Interviewer: The target is a PTS EIIB type-4 domain-containing protein from Erysipelotrichaceae: MIVQLRIDERLIHGQITTAWSRFLDVSRIVVASDKLAKDPLTTQTLLMSAPAGKKVAVKTIPDAIKLLSDPRVDTVRVLIIVDNPKDAVALVKALPISEVNVANYVKKKSANKVNLTRGVNSDPEDLVYFKELAQIGGHVFSQLIPSNPSENFAEIVSKL

The starting design is a 63-residue minibinder: MSATAVLMHVPIALAIGNDPAGKKKLRRLAKKYKAEKDPKRKEKVGDKVMKQVNRVENEAALS

This is the structural model for those sequences.
Amino acid sequence: MIVQLRIDERLIHGQITTAWSRFLDVSRIVVASDKLAKDPLTTQTLLMSAPAGKKVAVKTIPDAIKLLSDPRVDTVRVLIIVDNPKDAVALVKALPISEVNVANYVKKKSANKVNLTRGVNSDPEDLVYFKELAQIGGHVFSQLIPSNPSENFAEIVSKL
Amino acid sequence: MSATAVLMHVPIALAIGNDPAGKKKLRRLAKKYKAEKDPKRKEKVGDKVMKQVNRVENEAALS
């Protein structure tokens, strides 16, 4: 069962990822990034960052879809992490995802960005994908850590 | 994918894998990859190595 799709530009961030894995009672974390298929050192680092008792997989977007389309996924609880909204939209279109957390996406080096909420910025290109995500992602919210208030991200985007 | 990147993924998959037959096939493909001298054939064997890496990792993730 896919419990949540998380957008976090840092992918796995130590204690934050551990807190979410415990809060959601997930046993599997899937990091989906086409860049990581070409970077075995970063892949190894992410695998070594697995919270205790949790399994981490690092996949390209197509390979994540293939893995998560296996019927055996219904017997485990999965957190998916991507680092951008375009990849999030691709996964929502291909997989049974109803919980989307836009957690962290500062995009420091992008010009013409606007702040949408705490820790989430968008340029015009990314905003197309955030708007689409708000329409197709089911429950689309923003929450950095489990103890923070959840914000209705779909509502924030609808006012733009 | 570079030869360095392919060969670094193999030990990761062997450490994670829980299917002895899948791991045995991966070891055979990795040996073939290391031995292949023709750049065109080496690329094709490298694709087979990475496909088997993915299979070994997926079986472990779903077990």

Where do they meet?

Designer: The binder's first helix rests against target P40 and L41. Its third helix and tail reach target R28, K55, K59, L67, D70 and R72, a largely basic surface with some hydrophobic character. These structures and all effects on binding are computed, with nothing measured in an assay.

Interviewer: What happens with I12N, E59D and A61Q together?

Designer: Originally, binder I12 grazes target P40, Q44 and L47, E59 forms a salt bridge with target R72, and the A61 backbone hydrogen-bonds to target R28. The variant is predicted to improve binding and becomes the reference, the design that further substitutions build on and are compared with. N12 lies against target L47, and D59 keeps the bridge. Q61 retains its backbone bond, adds a hydrogen bond to the target's V56 backbone and touches A57. That extra reach may help, but no substitution is isolated.

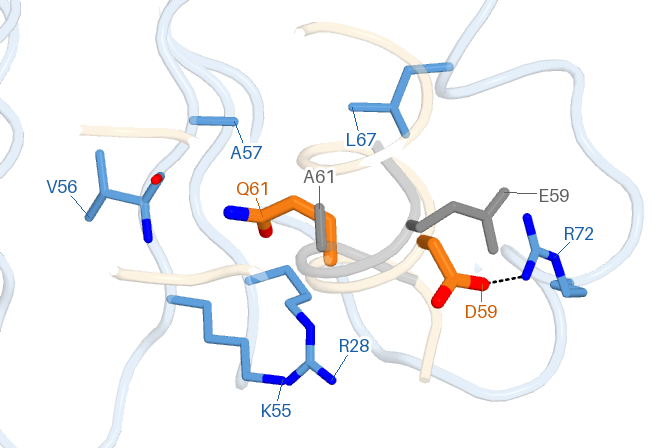
Binder A61Q and E59D near target R28, V56, A57 and R72, with old side chains gray, new ones orange and target residues blue. Only one of the repeated predictions is pictured each time, with dashes for its possible hydrogen bonds; the discussion ignores those that don't recur across predictions.

Interviewer: And N58D, Q61R and L62I?

Designer: Binder N58 hydrogen-bonds to target K59 and touches L67, Q61 has the contacts just described, and L62 sits against target L67, D70, R72 and V73. This variant scores far below the reference. It has no reliable bound arrangement, so contacts cannot show which change is responsible.

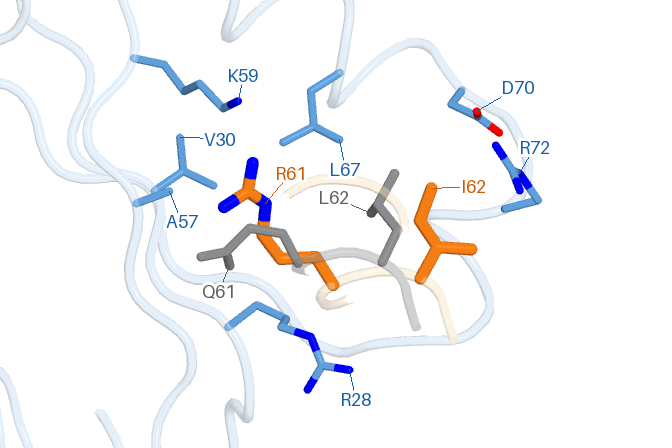
Binder Q61R and L62I with target R28, A57, L67 and R72.

Interviewer: What about M8Q, in the first helix?

Designer: Binder M8 leans on target P40. Predicted binding is essentially unchanged, so methionine stays. Glutamine touches the same proline, suggesting that either long, flexible side chain can supply this contact.

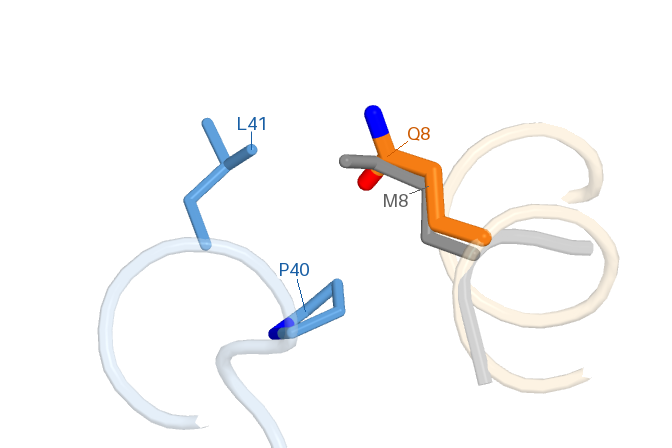
Binder M8Q beside target P40 and L41.

Interviewer: How do N58V, Q61D and L62W fare?

Designer: They replace the binder residues that bond to target K59, reach V56 and A57, and cover the L67 patch. The combination is predicted to impair binding severely, and no dependable pose emerges. Valine cannot make asparagine's side-chain hydrogen bond, and tryptophan may crowd position 62, but these remain guesses.

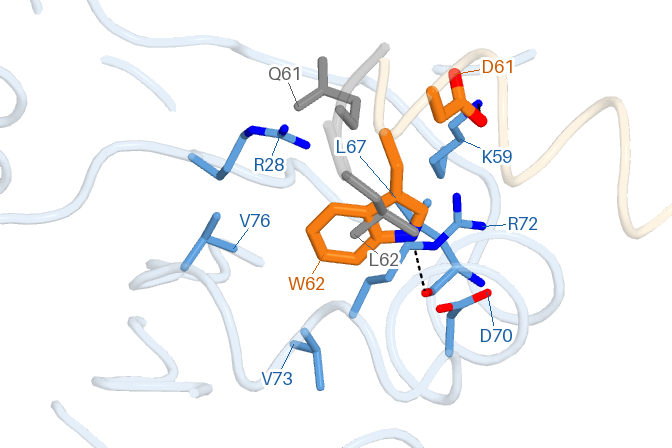
Binder L62W and Q61D with target R28, L67, D70 and R72.

Interviewer: What does N58Y do alone?

Designer: It removes the small amide contacting target K59 and L67. The variant scores below the reference and cannot be placed with confidence. A bulky ring may be a poor replacement for a compact hydrogen-bonding partner to the lysine.

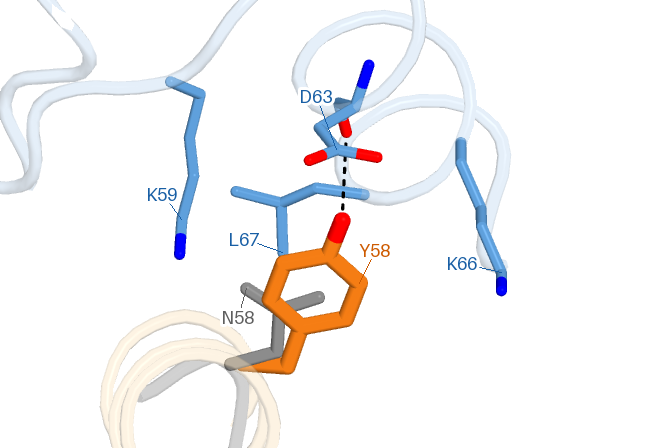
Binder N58Y near target K59, D63, K66 and L67.

Interviewer: Suppose E57Q, N58K and L62Y come together?

Designer: Binder E57 forms a salt bridge with target K59, N58 bonds to that same lysine, and L62 covers the L67 patch. Predicted binding falls sharply, and the pose is uncertain. Removing a negative charge and adding a positive one beside target K59 is plausibly unfavorable, though the tyrosine could also be responsible.

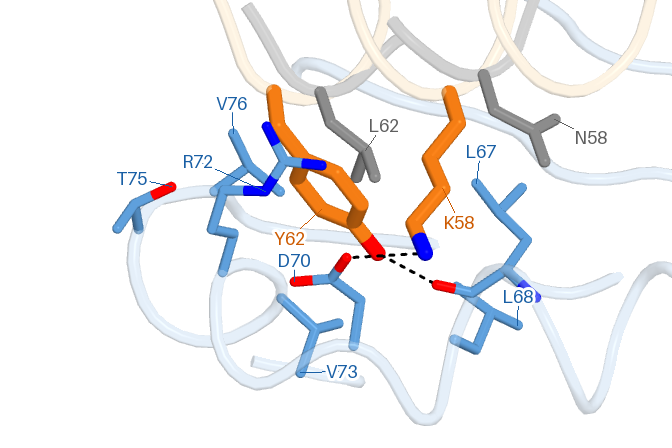
Binder L62Y and N58K with target L67, D70, R72 and V73.

Interviewer: And E57S, N58I and A60W?

Designer: Binder E57 and N58 hold target K59, while the A60 backbone bonds to target K55. This set also lands far below the reference, without a trustworthy pose. Losing those polar partners for the lysine could matter, as could the bulk at position 60.

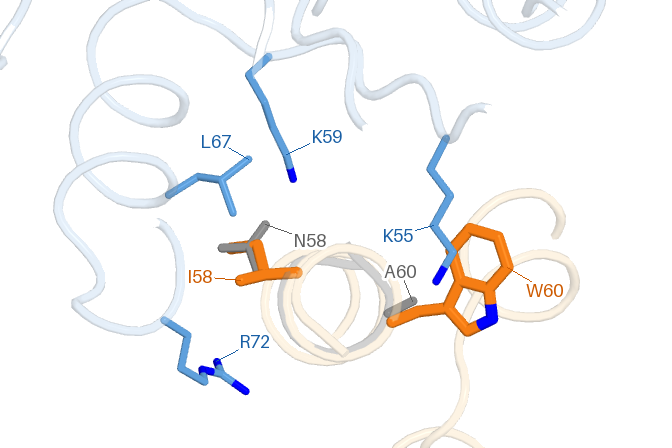
Binder A60W and N58I laid onto the earlier design's pose, with target K55, K59, L67 and R72.

Interviewer: What comes of Q61W?

Designer: Binder Q61 touches target A57 and bonds to R28 and the V56 backbone. Tryptophan is predicted to improve binding greatly, and this variant becomes the reference. W61 keeps the backbone bond to target R28, hydrogen-bonds to the backbones of I29 and K55, and nestles against R28, V30, K55, V56, A57, L67 and V78. Its broad ring probably buries nonpolar surface between the target's strands and helix, outweighing the contact that binder L62 loses with target V73.

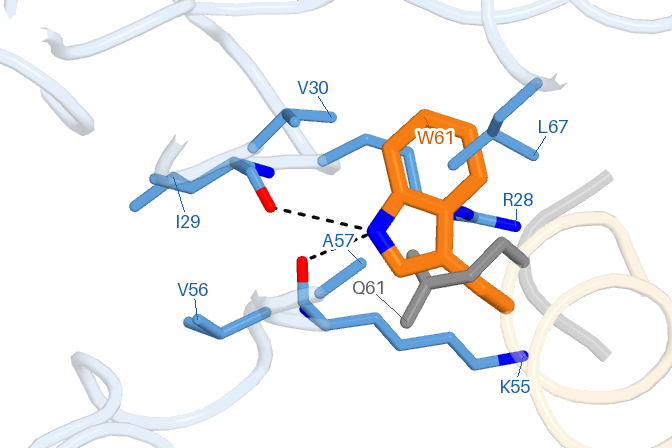
Binder Q61W among target R28, I29, V30, K55, V56, A57 and L67.

Interviewer: Back in the first helix, what about A5L?

Designer: Binder A5 rests on target P40. Leucine is predicted to impair binding, so alanine stays. The proline contact persists, but binder N54 loses a hydrogen bond to target D63. The larger side chain may subtly alter how the helices sit.

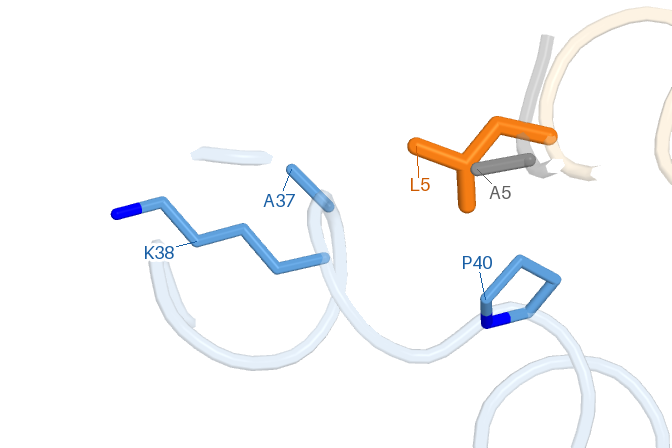
Binder A5L beside target A37, K38 and P40.

Interviewer: And V56I in the binder's third helix?

Designer: That valine has no consistent contact with the target. The variant scores about level with the reference and is not kept. Isoleucine makes no lasting contact either, and although binder L62 regains target V73, no benefit is apparent.

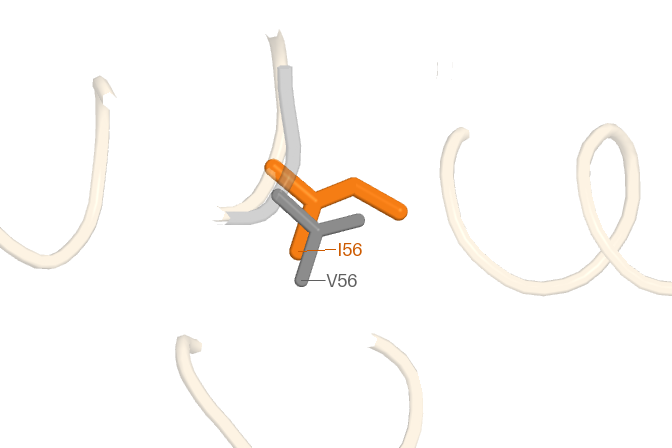
Binder V56I, with no target residue near enough to draw.

Interviewer: What does N12I do?

Designer: Binder N12 now only brushes target Q44. Restoring the original isoleucine scores above the reference and is carried forward. I12 settles against target P40, and binder S63 gains a hydrogen bond to target K55. A nonpolar side chain probably suits the proline ring, which suggests that the first variant's gain came from its other substitutions, though the surrounding design has since changed.

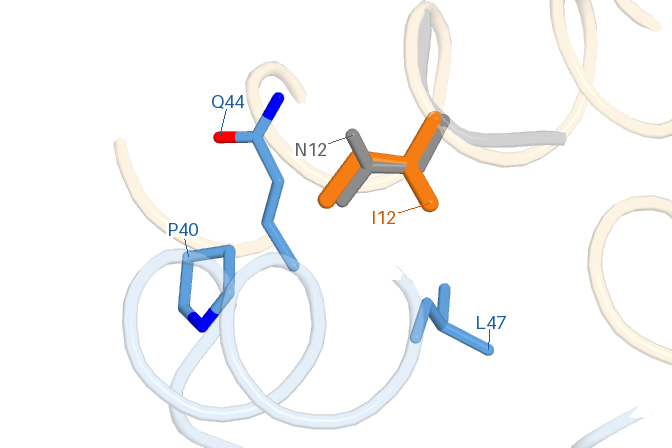
Binder N12I with target P40, Q44 and L47.

Interviewer: How about S63Q, at the tail?

Designer: Binder S63 bonds to target R28 and K55 through its backbone, and to K55 through its side chain. Predicted binding hardly moves, and serine stays. Glutamine keeps just the backbone bonds, so the hydroxyl's bond seems dispensable.

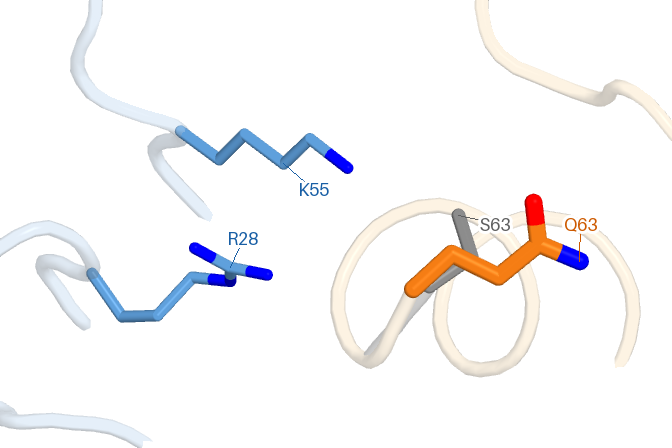
Binder S63Q near target R28 and K55.

Interviewer: What happens with L62Y on its own?

Designer: Binder L62 lies against target L67, D70 and R72. Tyrosine scores far below the reference. It keeps those neighbors, adds target V73 and V76, and bonds to the L67 backbone. However, the binder shifts, with I12 leaving target P40 and S63 losing its side-chain bond to target K55. Accommodating the ring apparently costs more than the local contacts return.

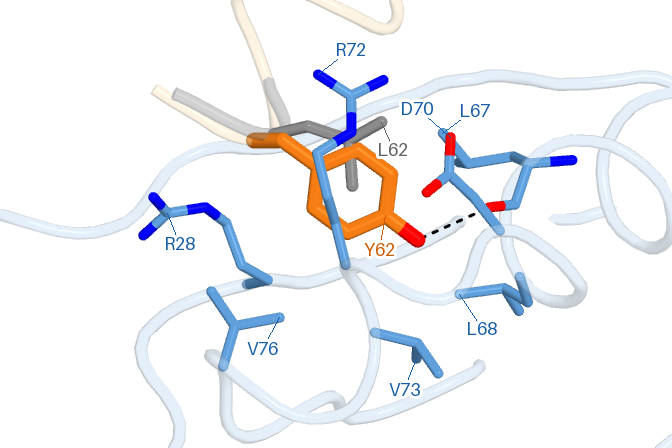
Binder L62Y among target L67, D70, R72, V73 and V76.

Interviewer: And D59L, A60L and L62I?

Designer: Binder D59 pairs with target R72, the A60 backbone bonds to target K55, and L62 occupies the L67 patch. Together the substitutions are predicted to impair binding heavily, leaving no credible pose. Leucine cannot form the salt bridge, but that loss cannot be separated from the shape changes at 60 and 62.

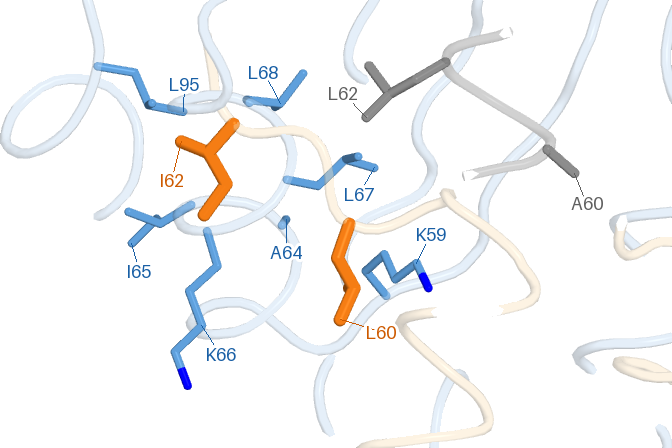
Binder L62I and A60L laid onto the earlier design's pose, with target K59, K66, L67 and L68.

Interviewer: What about L62H?

Designer: Again the leucine starts against target L67, D70 and R72, and the variant falls far below the reference. Histidine leaves that patch and merely skims target L47, while binder D59 loses its bridge to target R72. Taken with tyrosine, this suggests that leucine's nonpolar shape fits here better than a ring bearing polar groups.

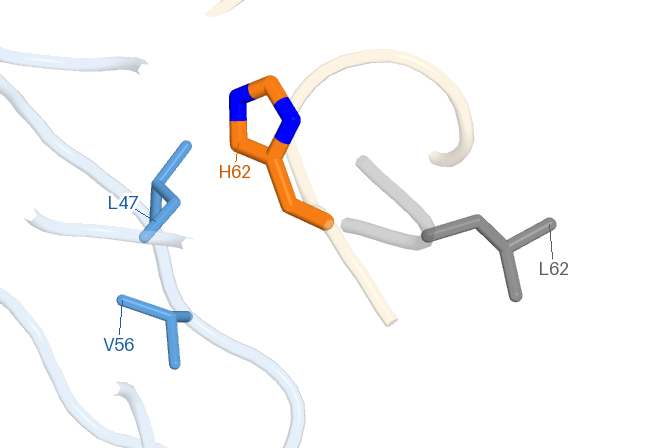
Binder L62H, with the old binder laid onto the new pose, near target L47 and V56.

Interviewer: How does A60I fare?

Designer: Binder A60 contacts target K55 through its backbone. Isoleucine is predicted to impair binding greatly. Yet the backbone bond survives, and binder I12 even gains target Q44, so the contacts do not explain the result. A beta-branched residue may suit this helix end less well than alanine.

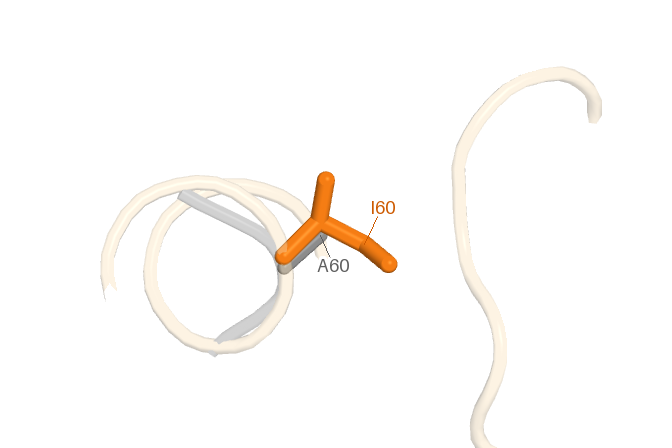
Binder A60I, with no target residue close enough to show.

Interviewer: And H9F?

Designer: Binder H9 touches target P40 and hydrogen-bonds to the A37 backbone. Phenylalanine scores above the reference and is kept. It gives up the hydrogen bond but spreads over target K38, P40 and T43. Broader nonpolar contact probably more than repays the loss.

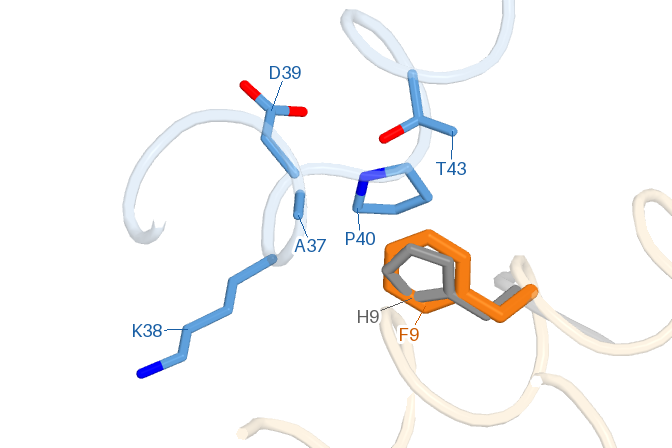
Binder H9F beside target A37, K38, P40 and T43.

Interviewer: Which design is best overall?

Designer: That variant, which carries H9F, E59D and A61W relative to the start and scores far above it, with a confidently predicted interface: MSATAVLMFVPIALAIGNDPAGKKKLRRLAKKYKAEKDPKRKEKVGDKVMKQVNRVENDAWLS

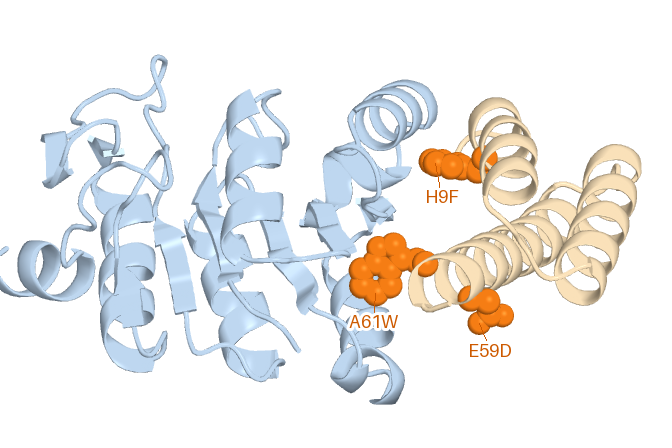
The whole final complex, with the target pale blue, the binder pale orange and side chains that differ from the start as orange spheres.

Interviewer: So what does this target want from a binder?

Designer: The predictions favor tryptophan at binder position 61, against the target's strands and L67, with leucine at 62 and alanine at 60. Around them, the best design keeps N54, E57 and N58 as polar partners for target K59, and an acidic residue at 59 for target R72, although only N58 among these is changed in isolation. On the first helix, the predictions favor hydrophobic F9 and I12 around target P40, with a small alanine at 5. Binder positions 8 and 63 tolerate glutamine, and 56 tolerates isoleucine.

They argue against tyrosine or histidine at 62, isoleucine at 60, leucine at 5 and tyrosine at 58, and every combination that replaces N58 also fares poorly. Added bulk appears to help where the target has room for it, but not where it displaces the rest of the binder.